Q: A tryptophan sits in a loop of the target, a STAS/SEC14 domain-containing protein from Rhodobacterales. What faces it?

A: A helical minibinder of 94 residues. All structures and binding changes here are predictions, not measurements.

Q: The target sequence is MSTQIYETIEQIPTTAPNVYAFRVTGHIDDDASEALAKFMLAAFDRHEEKVDMLLDLTAFTGSDWDSMLDGDVIKSRFRSLSEVRRYAVIGAPDRAAKMIEFMDKIIPVEAKAFDANQKDAAWAFVGASEASVSV

The binder starts as GMSIREARRRLLRASIRLVRAVRAVRRDRRRGRHEARREARRIIREIERLSRFLARRYLRRRRRGRVDERERAIAYSAVWELFDTTFIDDELDD

How do they meet?

A: Binder helix 3 lies along that tryptophan, W65, and a largely hydrophobic target surface. Helix 1 reaches target D64 and D66, and helix 2 reaches target F102 and I106. Each round alters the reference, the best binder so far.

Q: What comes of L to Y at position 59, T to A at 85 and T to A at 86?

A: Computed binding goes up, and this becomes the reference. Y59, in helix 2, keeps the contact with target I106, while position 85 has no steady partner. A86 stays against target A96 and M99 but leaves R95, which binder D90 now engages. The smaller side chain may make room, though no substitution is isolated.

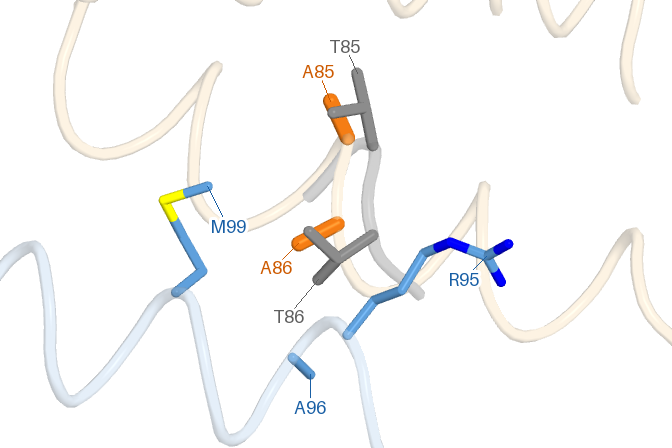
T to A at 85 and 86 near target R95, A96 and M99, with old side chains gray, new ones orange and target residues blue. Throughout, dashed lines are the polar contacts of just the one model drawn; only those that persist from model to model count as bonds in the text.

Q: And R to V at 26, with E to N at 69?

A: This is a far poorer predicted binder, with no reliable placement. R26 in the reference pairs with target D64 and hydrogen-bonds to the S63 backbone; valine can do neither. E69 only grazes target F78, so losing arginine is the likelier cause.

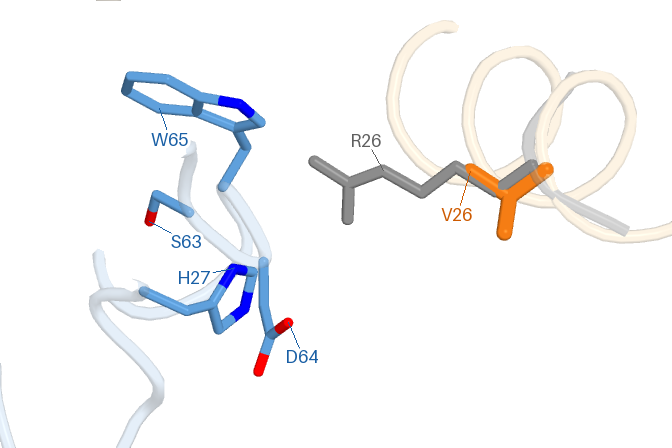
R to V at 26, overlaid on the earlier pose, near target S63, D64 and W65.

Q: Y to H at 76, L to M at 82 and D to M at 89?

A: Computed binding drops sharply. H76 still meets target F78 and L81, adding a backbone hydrogen bond, and M82 keeps target M99 and F102. M89 loses the salt bridge to target R95. Histidine's smaller, more polar ring may suit its greasy neighbors poorly, but the contacts hardly explain so large a fall.

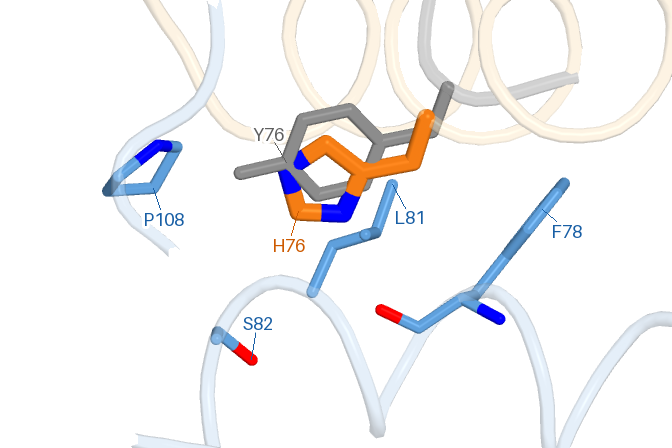
Y to H at 76 beside target F78 and L81.

Q: What about R to M at 72, Y to R at 76 and I to R at 88?

A: Expect a much weaker binder, whose position is uncertain. R72 only brushes target F78, but Y76 rests on target F78 and L81, and I88 on target W65. Putting charges at these hydrophobic contacts is plausibly costly.

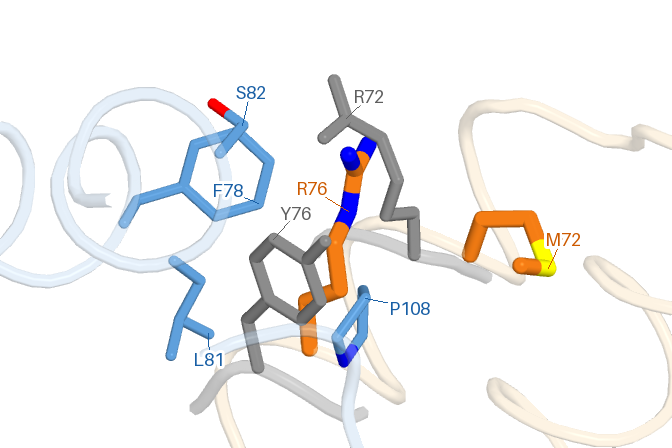
Y to R at 76 and R to M at 72 near target F78 and L81.

Q: W to F at 80 and F to L at 83?

A: The pair makes a better predicted binder and is carried forward. F80 gives up a hydrogen bond to the target R77 backbone, keeps R77 and L81, and adds M103. L83 retains target M103 and trades I100 for M99. Smaller hydrophobic side chains may seat helix 3 more comfortably.

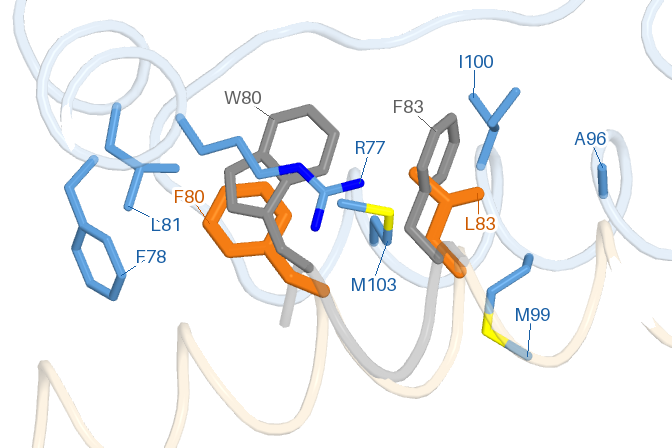
W to F at 80 and F to L at 83 among target R77, L81, M99 and M103.

Q: V to I at 19, with D to A at 89?

A: Computed binding holds level, so the reference stands. In helix 1, I19 extends beyond target D66 to M68 and L69. A89 touches target R95 without the salt bridge. Either that bridge is dispensable or the effects cancel.

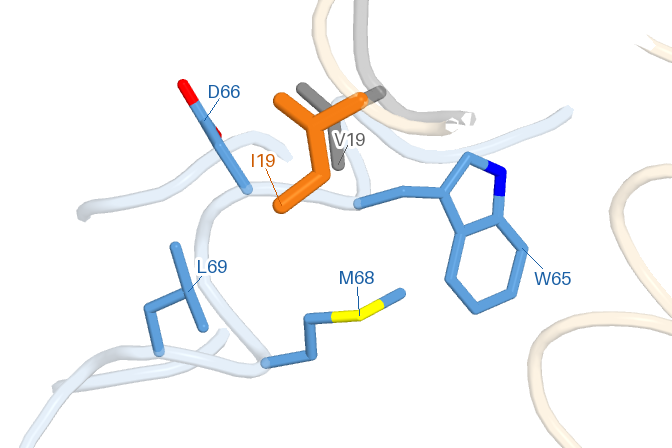
V to I at 19 near target D66, M68 and L69.

Q: A to S at 73, D to E at 89 and D to R at 93?

A: Predicted binding is about unchanged. S73 skims target F78 as alanine does, and E89 preserves the salt bridge to target R95. Binder positions 90 and 93 both lose theirs, suggesting that not every bridge is needed.

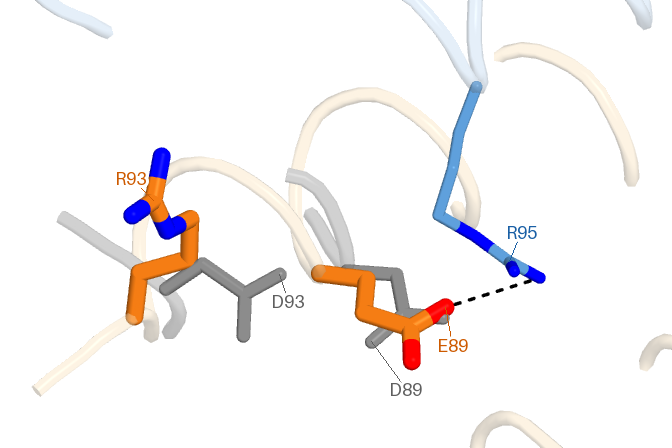
D to E at 89 and D to R at 93 around target R95.

Q: A to V at 73, L to V at 82 and D to E at 90?

A: Computed binding falls a long way. V73 gains firmer contact with target F78, but the shorter V82 loses target F102. E90 still pairs with target R95 yet drops the hydrogen bond to the A96 backbone, which may need aspartate's shorter reach. Several contacts with target I106 also disappear.

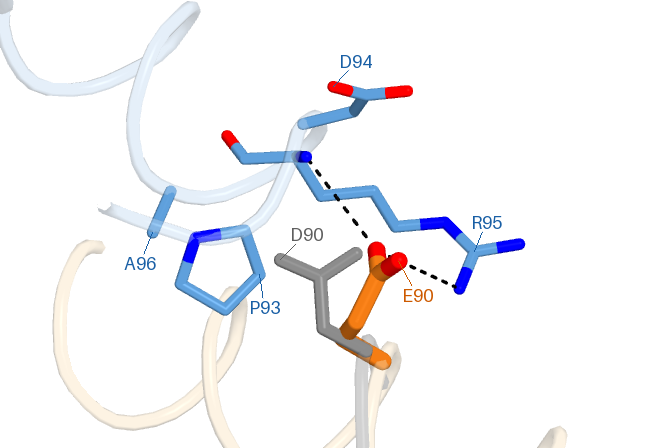
D to E at 90 beside target P93, R95 and A96.

Q: S to N at 15, F to L at 87 and D to F at 89?

A: A far weaker binder is expected, with no dependable pose. The reference's F87 nestles among target L57, F60, W65, P93 and A96, a pocket leucine may underfill. F89 also cannot pair with target R95, while S15 scarcely reaches target M68.

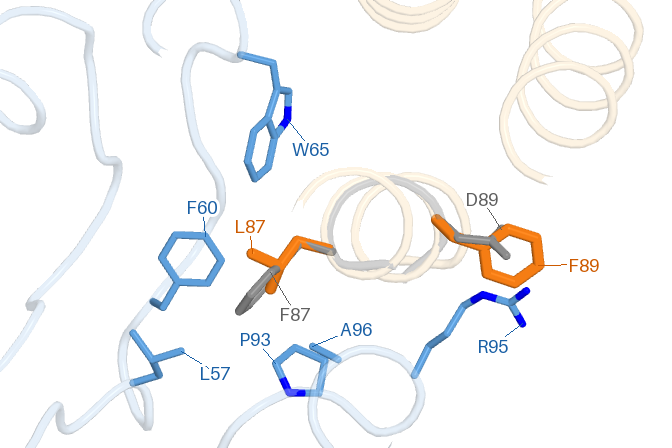
F to L at 87 and D to F at 89 near target F60, W65 and R95.

Q: R to Y at 52, A to V at 55 and A to F at 75?

A: Computed binding rises, making this the reference. None of the old residues has a steady target contact. Now Y52 in helix 2 meets target F102, and F75 in helix 3 meets target I106, while V55 stays free. The rings probably cover hydrophobic surface, although binder Y58 and R62 let go of I106.

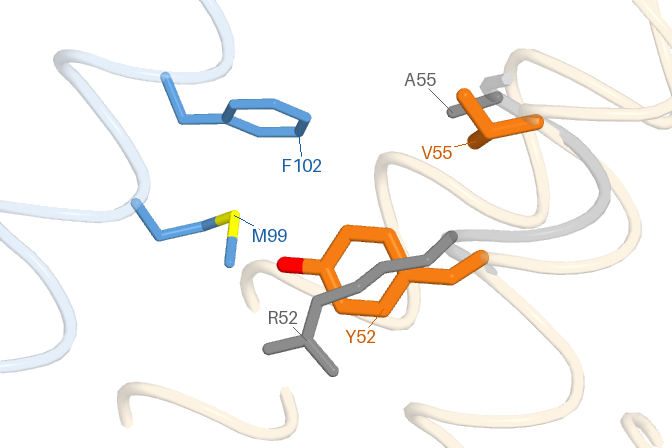
R to Y at 52 and A to V at 55 near target M99 and F102.

Q: A to M at 86, I to M at 88 and D to E at 93?

A: The result is a poorer predicted binder. M86 keeps target R95 and M99, and M88 keeps target W65. Binder positions 90 and 93 lose their bridges to R95, but an earlier round tolerates that, so the flexible methionines may fit less well.

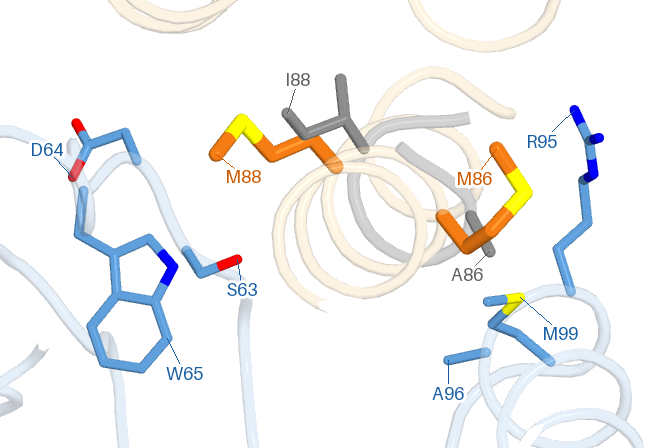
A to M at 86 and I to M at 88 near target W65, R95 and M99.

Q: F to P at 87, I to W at 88 and E to N at 91?

A: Computed binding goes down steeply, and the docking is unresolved. All three original residues touch target W65, E91 through a hydrogen bond. Proline removes the pocket-filling ring and probably distorts helix 3.

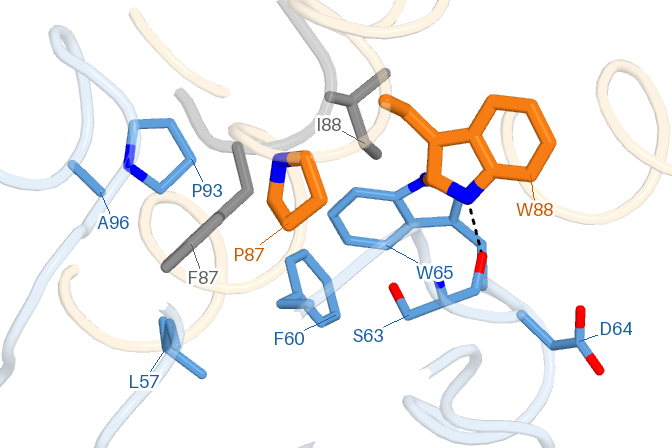
F to P at 87 and I to W at 88 near target F60 and W65.

Q: S to V at 15 and V to I at 19?

A: Predicted binding stays much the same, as does the choice of reference. V15 picks up target M68, and I19 adds target W65 and L69 to D66. Extra helix 1 contact seems to bring little.

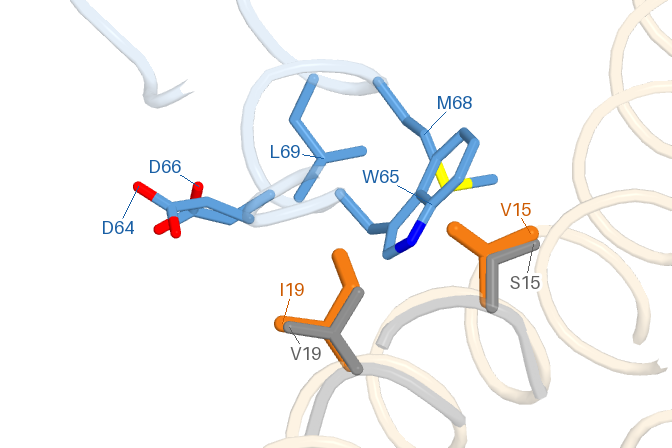
S to V at 15 and V to I at 19 near target W65, D66, M68 and L69.

Q: V to I at 19, R to H at 41 and A to F at 73?

A: Computed binding is again level, and nothing is adopted. I19 spreads onto target W65, M68 and L69, and F73 leans on target F78 where alanine barely reaches. Position 41 stays off the interface. The added contacts bring no evident benefit.

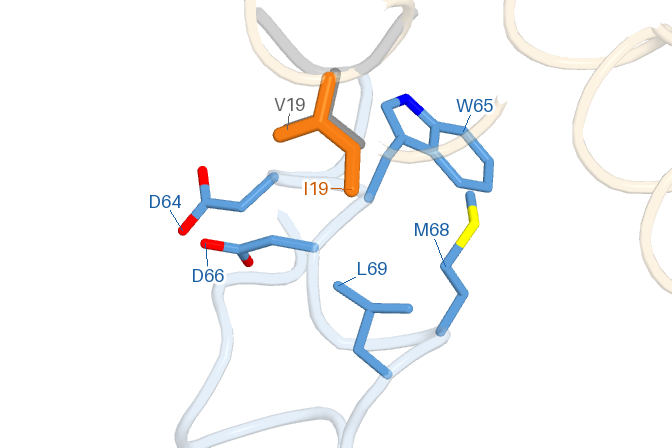
V to I at 19 beside target W65, D66, M68 and L69.

Q: V to A at 79, F to Y at 80 and F to Y at 87?

A: This is expected to be a weaker binder. A79 loses target M103. Y80 trades target F78 for M103 and hydrogen-bonds to the R77 backbone. Y87 keeps the same neighbors, but its hydroxyl may be unwelcome in a hydrophobic pocket.

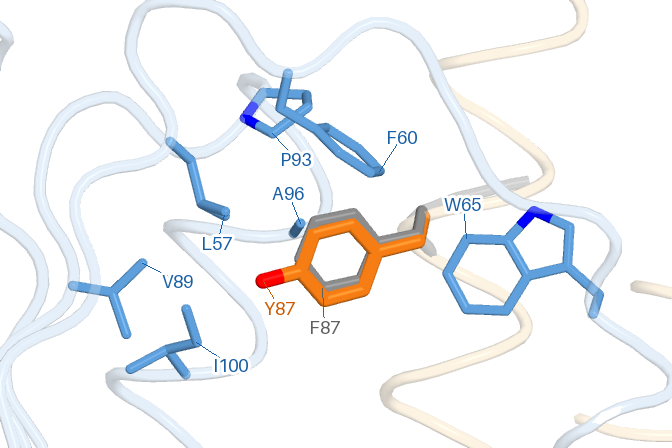
F to Y at 87 among target L57, F60, W65, P93 and A96.

Q: A to E at 86, F to W at 87 and E to K at 91?

A: Computed binding is far lower, and no trustworthy pose emerges. Tryptophan may overfill the pocket, E86 brings charge to a position beside target M99, and K91 cannot accept a hydrogen bond from target W65.

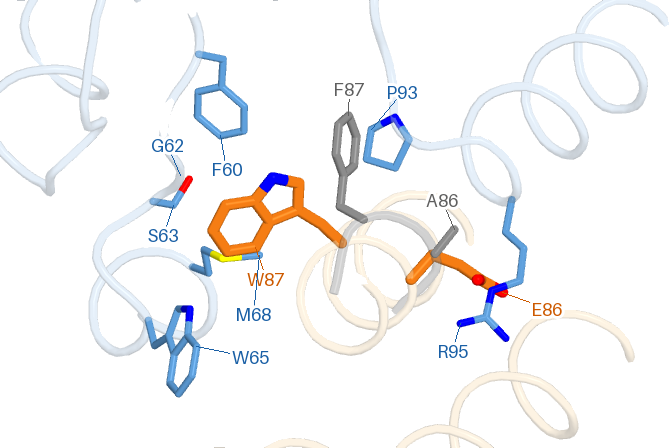
A to E at 86 and F to W at 87 near target F60, W65 and R95.

Q: E to A at 81, L to Y at 82 and F to H at 87?

A: It is a much poorer predicted binder, without a settled position. E81 only grazes target M68. Tyrosine may crowd target M99, where L82 sits, and histidine is probably too polar for F87's pocket.

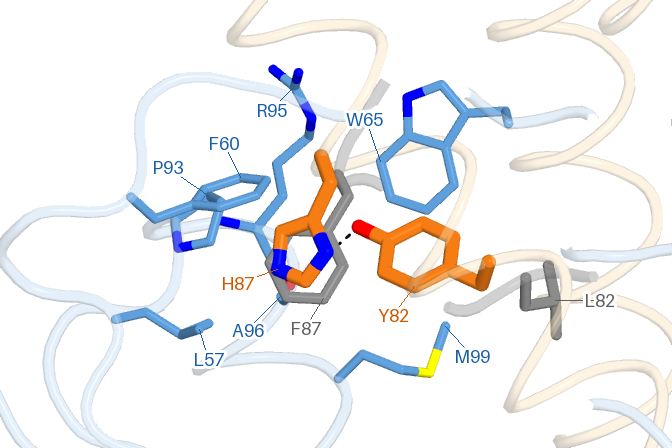
L to Y at 82 and F to H at 87 near target F60, W65 and M99.

Q: Which design leads overall?

A: The one combining the first, fifth and tenth rounds, a far better predicted binder than the start, with a confidently modelled interface: GMSIREARRRLLRASIRLVRAVRAVRRDRRRGRHEARREARRIIREIERLSYFLVRRYYRRRRRGRVDERERAIFYSAVFELLDAAFIDDELDD

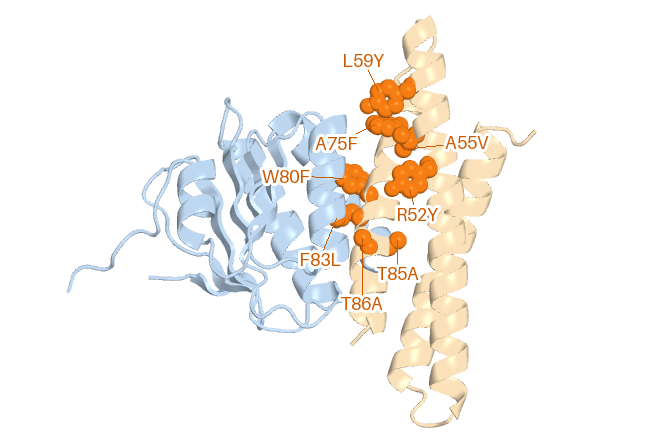
The final complex, with the target pale blue, the binder pale orange and side chains differing from the start as orange spheres.

Q: What does this target want?

A: The predictions favor a hydrophobic face on binder helix 3: phenylalanine at 87 in the pocket by target W65, I88 beside it, aromatic Y76 and F80 against target F78 and L81, and V79, L82, L83 and a small A86 along target M99 and M103. Binder Y52, Y59 and F75 cover target F102 and I106. At the edges, they favor binder R26 against target D64, and D90 against target R95 and A96.

They argue against replacing binder F87 or putting charge at 76, 86 or 88, while extra bulk at 15, 19 or 73 shows no gain. Since substitutions always come in groups, each single-position preference remains an inference.